# Substitutions in an antibody Fv against POT1C

The target is Protection of telomeres protein 1c (POT1C) from Arabidopsis thaliana.

Target sequence: MAKKRDSPKLIKIKDAIKLINQEVSLIGIVLEQREPKQCRNNDWICTLRIIDDTYPSPGLTVNVYSRTLEQLPQIKNHDDMILFTRIKMQTFDSGKRVNAACSRWVSSFALFEGEDLILHADEDTSAVFVWDGTDAPPASILAK

Starting Fv, numbered sequentially along each chain: VH: QLQLQESGPGLVKPSETLSLTCTVSGGSISSSSYYWGWIRQPPGKGLEWIGEIYYSGSTYYNPSLKSRVTISVDTSKNQFSLKLSSVTAADTAVYYCARETYWDFWSGDYYFDYWGQGTLVTVSS VL: SYVLTQPPSVSVAPGQTARITCGGNNIGSKSVHWYQQPPGQAPVVVVYYDEDRPSGIPERFSGSNSGNTATLTISRVEAGDEAVYYCQVWDSSSDHYVFGGGTKLTVL

Modelled complex:
Amino acid sequence: MAKKRDSPKLIKIKDAIKLINQEVSLIGIVLEQREPKQCRNNDWICTLRIIDDTYPSPGLTVNVYSRTLEQLPQIKNHDDMILFTRIKMQTFDSGKRVNAACSRWVSSFALFEGEDLILHADEDTSAVFVWDGTDAPPASILAK
Amino acid sequence: QLQLQESGPGLVKPSETLSLTCTVSGGSISSSSYYWGWIRQPPGKGLEWIGEIYYSGSTYYNPSLKSRVTISVDTSKNQFSLKLSSVTAADTAVYYCARETYWDFWSGDYYFDYWGQGTLVTVSS
Amino acid sequence: SYVLTQPPSVSVAPGQTARITCGGNNIGSKSVHWYQQPPGQAPVVVVYYDEDRPSGIPERFSGSNSGNTATLTISRVEAGDEAVYYCQVWDSSSDHYVFGGGTKLTVL
Repeated sequence: MAKKRDSPKLIKIKDAIKLINQEVSLIGIVLEQREPKQCRNNDWICTLRIIDDTYPSPGLTVNVYSRTLEQLPQIKNHDDMILFTRIKMQTFDSGKRVNAACSRWVSSFALFEGEDLILHADEDTSAVFVWDGTDAPPASILAK
Repeated sequence: QLQLQESGPGLVKPSETLSLTCTVSGGSISSSSYYWGWIRQPPGKGLEWIGEIYYSGSTYYNPSLKSRVTISVDTSKNQFSLKLSSVTAADTAVYYCARETYWDFWSGDYYFDYWGQGTLVTVSS
Repeated sequence: SYVLTQPPSVSVAPGQTARITCGGNNIGSKSVHWYQQPPGQAPVVVVYYDEDRPSGIPERFSGSNSGNTATLTISRVEAGDEAVYYCQVWDSSSDHYVFGGGTKLTVL
């Protein structure tokens, strides 16, 4: 089963976009999901655009990577929420644009269907759920 | 502003080695963010990727050319180079150098955001 | 090696919409990049990652990709859009970039 680890410190998207080349943890509402693609190293990518109360426009692009297509987040509803742990903030287009990468090495995500889960964004959680799309998140992360 | 400029002989004899240099100005070739590539275009025809180099020296080559191509980098001169050995008339083309960038650190999938103006190399006796 | 198929030419009237296709087996699972090459000039990227535009490219350039076809769409075509357009993907079976054959856009 699940490993116990230090709780991620969640930050808001407005603060995350200032932390270039750093790993951050955050939660947002999924506004868009692009079709999955195969990368040149044969990993899979899907691209999400997420928002929170501090950054409702234009949203943050997050590129999610996995070994297999089935391990990518399966977004079902426009109200779905996603928790990212240790995603890397980066720039592209000569520094003009910012996105984030959810790598399969150090990052994780947990997907939650349209419920009042965003209420935990300001809390310091004592449990970390590491989810690569295969298991449901533990109840303890949802209670936080 | 970033600029790339190809240089080298415009005429090469069959069986000899085509040698080109790309000089990068307005930016540094020593960057973990970019690959540096060579693309060619025979007159009136389409684009063909030749290969690419990372500033540390790692290379990737088009399999159809791999046995004849060497790409190298000189970070002290802010330059990278192409050598194509044993050329024939089929190697006559405009040769472009280009910078390759990604929209995401992990993607490993790149596109060419800056191109040199190109240099015509003719292979003829 | 992976094959990308483009029509050799497309003609449209000024102000109309041009659609340039790039066919490939299961191209919808690949990231498609599009380059504009005006006569006598080096190529310029106009769309990357199927549908994204670099800074400075007008929004009338757009892209889509699903199934076996990627499409570059240019709305409100201008005379300055006359160029050859190339699509490009990575061929993972032989580890190299592949370009389509190019489509010459003529604005009547």

All structures and outcomes here come from computation, not from laboratory measurement.

## Heavy-chain S58Y + W103Y

Q: Heavy-chain S58 has no stable contact, while W103 rests on target F92 and makes a backbone hydrogen bond to target N99. What if both become tyrosine?

A: The predicted loss is large, so the starting design remains the parent. The complex cannot be modelled reliably, leaving the cause open.

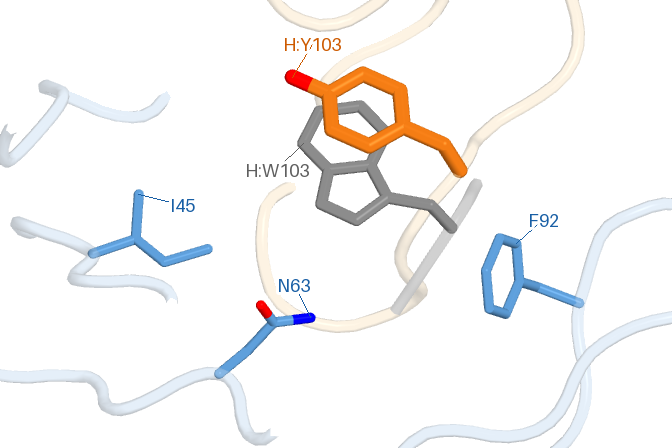
Heavy-chain W103Y beside target I45, N63 and F92, with the old side chain gray, the new one orange and target residues blue. Throughout, dashed lines are the polar contacts of just the one model drawn; the text goes by what most predictions agree on, which may be fewer bonds.

## Heavy-chain W103M + G108E, light-chain S29W + S31E + W90D

Q: Heavy-chain W103 and G108 contact target F92 and R40 respectively. Light-chain S29 bonds to target Q38, S31 grazes K37, and W90 holds R40. How does replacing all five fare?

A: This variant is expected to be a much weaker binder and is dropped. Its placement is too uncertain to blame any one substitution.

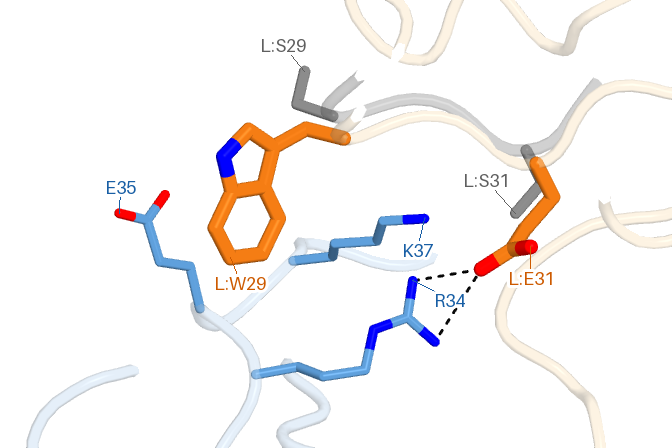
Light-chain S29W + S31E near target R34, E35 and K37, with the parent overlaid on the new pose.

## Heavy-chain D104Q + F105M + G108Y + D109Q, light-chain R53W

Q: Heavy-chain D104 hydrogen-bonds to target N63, Y65 and Q90, and D109 brushes R40. Heavy-chain F105, G108 and light-chain R53 make backbone bonds to target Q90, R40 and R97 respectively. What does changing them do?

A: It is expected to hurt, and the parent stays. The binder shifts, and although heavy-chain Y108 gains contacts, Q104 holds none. Losing the short, charged aspartate's hydrogen bonds may contribute.

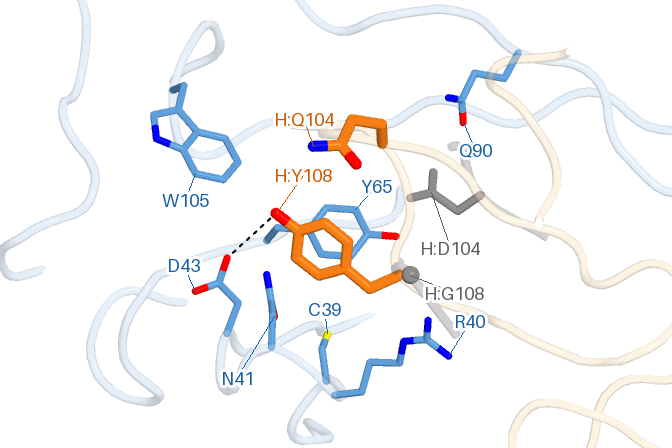
Heavy-chain G108Y + D104Q with target C39, R40, N41, D43, Y65 and Q90.

## Heavy-chain Y55T + Y102T + F105E + G108Y, light-chain S29Y

Q: Heavy-chain Y55 lacks stable contacts and Y102 grazes target F92. Heavy-chain F105, G108 and light-chain S29 bond through their backbones to target Q90, R40 and Q38 respectively. What follows from this set?

A: A predicted gain makes this the parent. Light-chain Y29 keeps its backbone bond and lies against target W44, while heavy-chain Y108 meets target R40 and N41. The added aromatic packing plausibly outweighs the bond lost at heavy-chain 105, though no substitution is isolated.

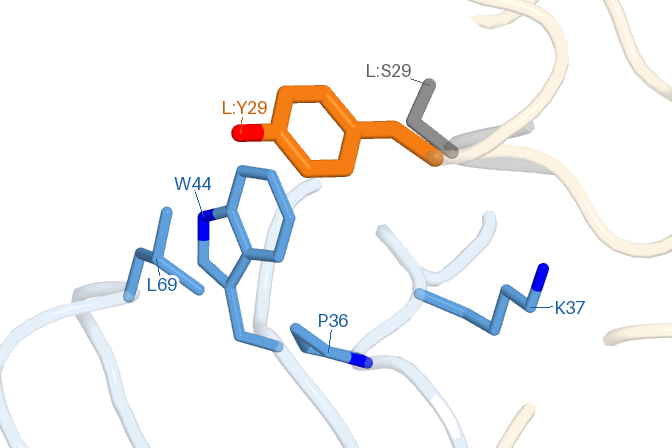
Light-chain S29Y among target P36, K37, W44 and L69.

## Heavy-chain W103F + Y108G

Q: Heavy-chain W103 sits against target F92, and Y108 against target R40 and N41. What happens when both shrink?

A: The variant is expected to be a stronger binder and becomes the parent. Heavy-chain F103 retains target F92 and N99 and adds I45 and N63, while G108 still bonds to target R40. The smaller ring may fit this partly hydrophobic patch better, but the restored glycine could also matter.

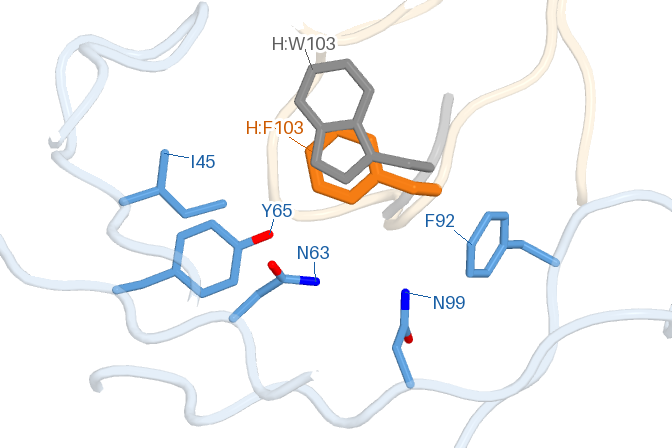
Heavy-chain W103F with target I45, N63, Y65, F92 and N99.

## Heavy-chain G108H + D109Y + Y111W

Q: Heavy-chain G108 has a backbone bond to target R40, whereas D109 and Y111 have no lasting contacts. What do larger side chains bring?

A: Little change is predicted, so the parent stands. Heavy-chain H108 reaches target N41, Y109 covers target K37 to C39, and W111 meets target F92. However, heavy-chain F103 loses target I45, N63 and N99, perhaps cancelling these additions.

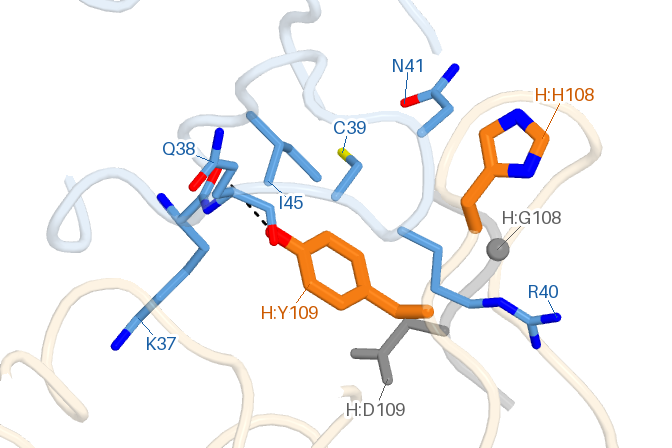
Heavy-chain D109Y + G108H beside target K37 to N41 and I45.

## Heavy-chain D109Y + Y111W, light-chain Y97W

Q: Light-chain Y97 hydrogen-bonds to target R40. What if it changes along with the unengaged heavy-chain D109 and Y111?

A: There is a slight predicted gain, and all three carry forward. Heavy-chain Y109 lies along target K37 to C39 and I45, W111 finds no steady partner, and light-chain W97 only skims target R40. New packing may narrowly offset the lost hydrogen bond in this combination.

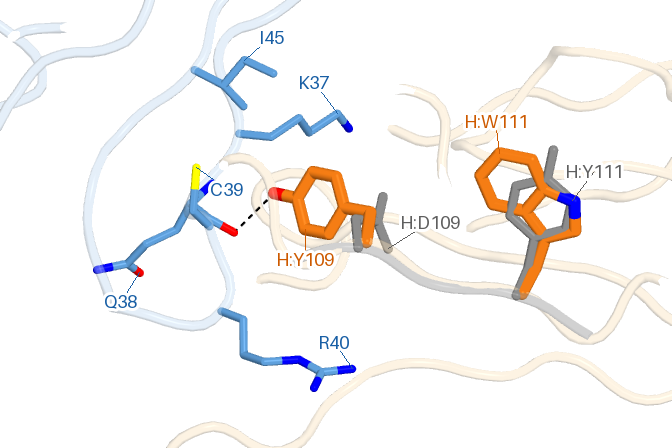
Heavy-chain D109Y + Y111W with target K37 to R40 and I45.

## Light-chain Y29F + Y49S + D50A + E51D

Q: Light-chain Y29 touches target W44, and Y49 engages target R34 and T47. Light-chain D50 and E51 form salt bridges with target K37 and R34 respectively. How do smaller residues fare?

A: They bring a large predicted loss and are discarded. Light-chain F29 and D51 preserve their contacts, but S49 disengages and A50 cannot form a salt bridge, making those two the likelier causes.

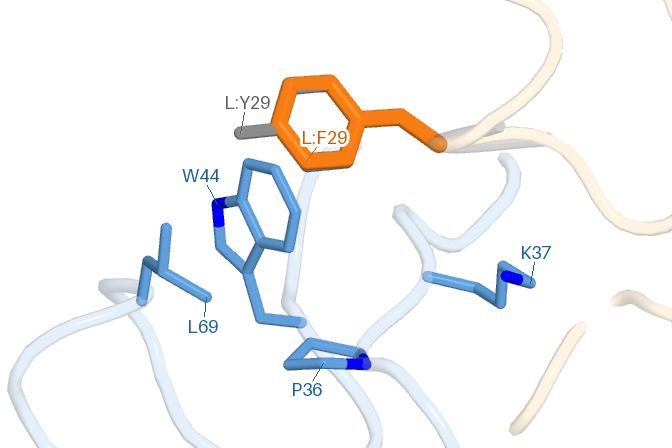
Light-chain Y29F near target P36, K37, W44 and L69.

## Heavy-chain G27D + T55H + Y109D, light-chain W97Y

Q: Heavy-chain G27 and T55 lack stable contacts, Y109 lines target K37 to C39, and light-chain W97 skims target R40. What comes of two new residues and two reversions?

A: Together they are expected to help slightly, giving a new parent. Light-chain Y97 regains its bond to target R40, and light-chain S92 gains one to target N42. These may compensate for the packing lost at heavy-chain 109. Heavy-chain D27 and H55 remain unengaged.

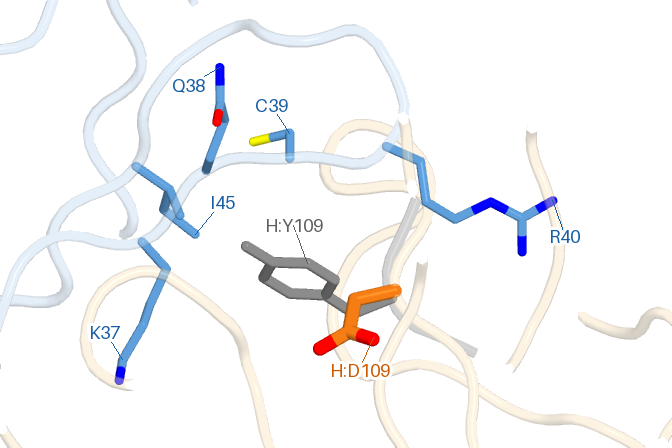
Heavy-chain Y109D beside target K37 to R40 and I45.

## Heavy-chain D109Y

Q: Heavy-chain D109 only brushes target R40. What does tyrosine do here on its own?

A: The result is a predicted loss, so aspartate stays. Heavy-chain Y109 contacts target K37 and C39 and bonds to the Q38 backbone, which does not explain the outcome. The earlier gain involving this tyrosine may have depended on the accompanying substitutions.

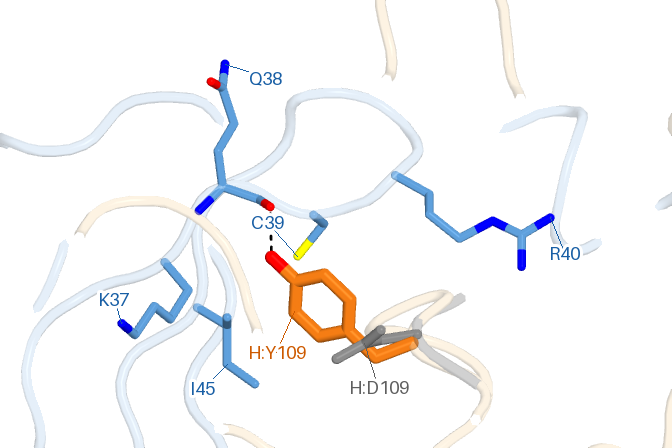
Heavy-chain D109Y near target K37 to R40 and I45, with the parent superimposed on the new pose.

## Heavy-chain T101V + W106Y + D109E

Q: Heavy-chain T101 has no steady partner, W106 leans on target Y65 and W105, and D109 grazes target R40. Do these conservative substitutions matter?

A: Predicted binding is about level, and the parent is kept. Heavy-chain Y106 touches target Y65, A101 and S103, and E109 meets target C39 and I45. Heavy-chain F103 loses target N63 and N99, possibly an even trade.

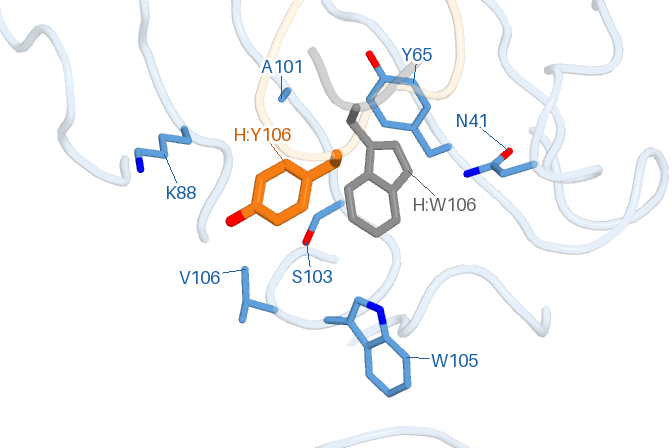
Heavy-chain W106Y with nearby target residues including Y65, A101, S103 and W105.

## Heavy-chain S107A

Q: Heavy-chain S107 rests against target Y65. What does removing its hydroxyl do?

A: No real difference is expected, and serine remains. Alanine keeps target Y65 and adds C39 and a backbone bond with R40, suggesting that the hydroxyl is dispensable.

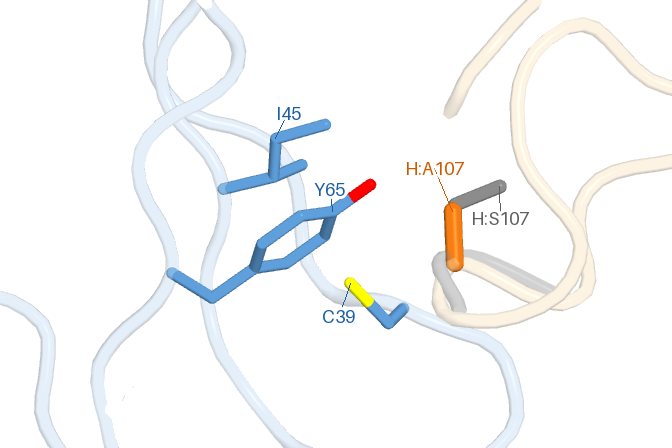
Heavy-chain S107A with target C39, I45 and Y65.

## Light-chain W90S

Q: The ring of light-chain W90 lies against target R40. How does serine compare?

A: It is expected to hurt and is not adopted. Light-chain S90 makes no stable contact, and target R40 also loses its bonds to heavy-chain E52 and light-chain Y97. The broad ring probably positions the arginine for those partners.

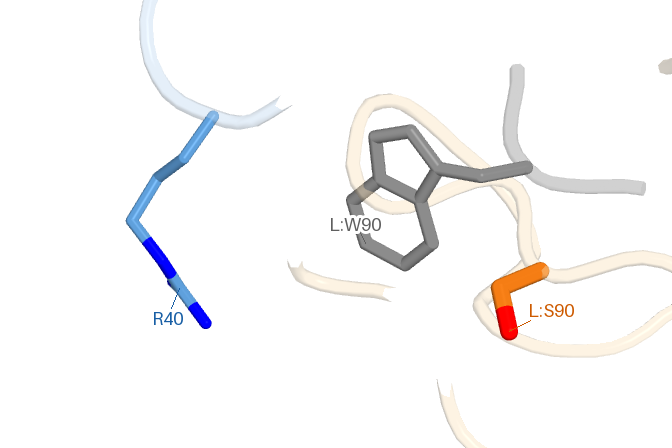
Light-chain W90S beside target R40.

## Heavy-chain W106I

Q: Heavy-chain W106 contacts target Y65 and W105. What if a branched aliphatic side chain replaces it?

A: The prediction is essentially unchanged, so the parent stays. Isoleucine reaches the same residues, suggesting that hydrophobic bulk suffices here without a ring.

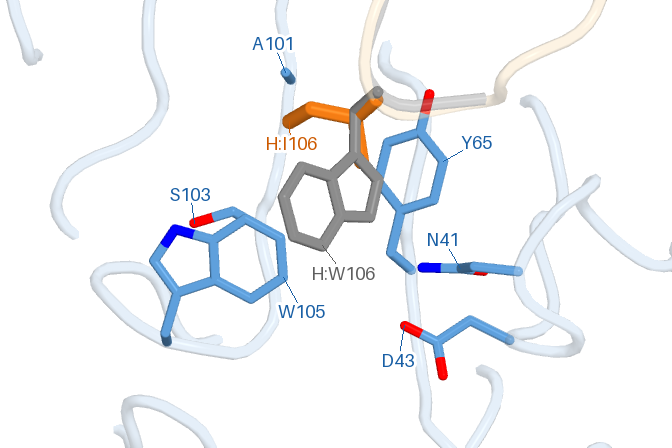
Heavy-chain W106I with nearby target residues including Y65, A101, S103 and W105.

## The final design and what POT1C wants

The best design carries heavy-chain G27D + Y55H + Y102T + W103F + F105E + Y111W and light-chain S29Y. Its interface is confidently modelled, and it is expected to be a much stronger binder than the start.

Final sequence: VH: QLQLQESGPGLVKPSETLSLTCTVSGDSISSSSYYWGWIRQPPGKGLEWIGEIYHSGSTYYNPSLKSRVTISVDTSKNQFSLKLSSVTAADTAVYYCARETTFDEWSGDYWFDYWGQGTLVTVSS VL: SYVLTQPPSVSVAPGQTARITCGGNNIGYKSVHWYQQPPGQAPVVVVYYDEDRPSGIPERFSGSNSGNTATLTISRVEAGDEAVYYCQVWDSSSDHYVFGGGTKLTVL

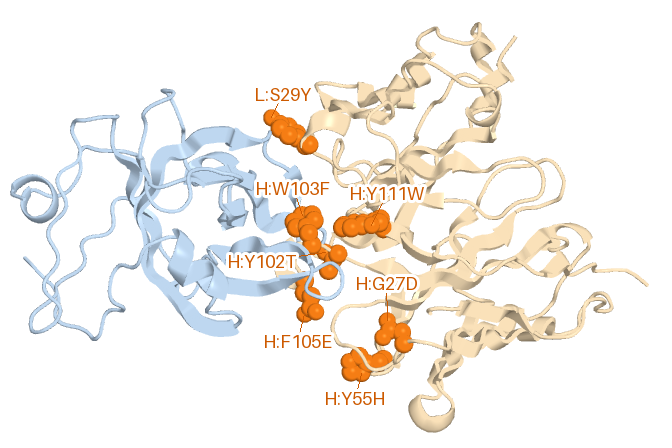
The final complex, with the target pale blue, the binder pale orange and side chains that differ from the start as orange spheres.

In the heavy-chain CDR3 loop, the predictions favor phenylalanine at 103 against target I45, N63 and F92, and aspartate at 104 bonding to target Y65 and Q90. Both preferences come from combined substitutions. Heavy-chain 106 accepts aromatic or aliphatic bulk, and 107 takes serine or alanine.

Around target R40, they favor the ring of light-chain W90, alongside light-chain Y97 and acidic heavy-chain E52. Elsewhere they point to an aromatic residue at light-chain 29 against target W44, tyrosine at light-chain 49 for target R34 and T47, and acids at light-chain 50 to 52 facing target K37 and R34.

The predictions argue against cutting light-chain W90 down to serine or trimming light-chain Y49 and D50 together. They also discourage adding bulk merely to gain contacts: heavy-chain D109Y touches more of the target, yet alone it is a predicted loss.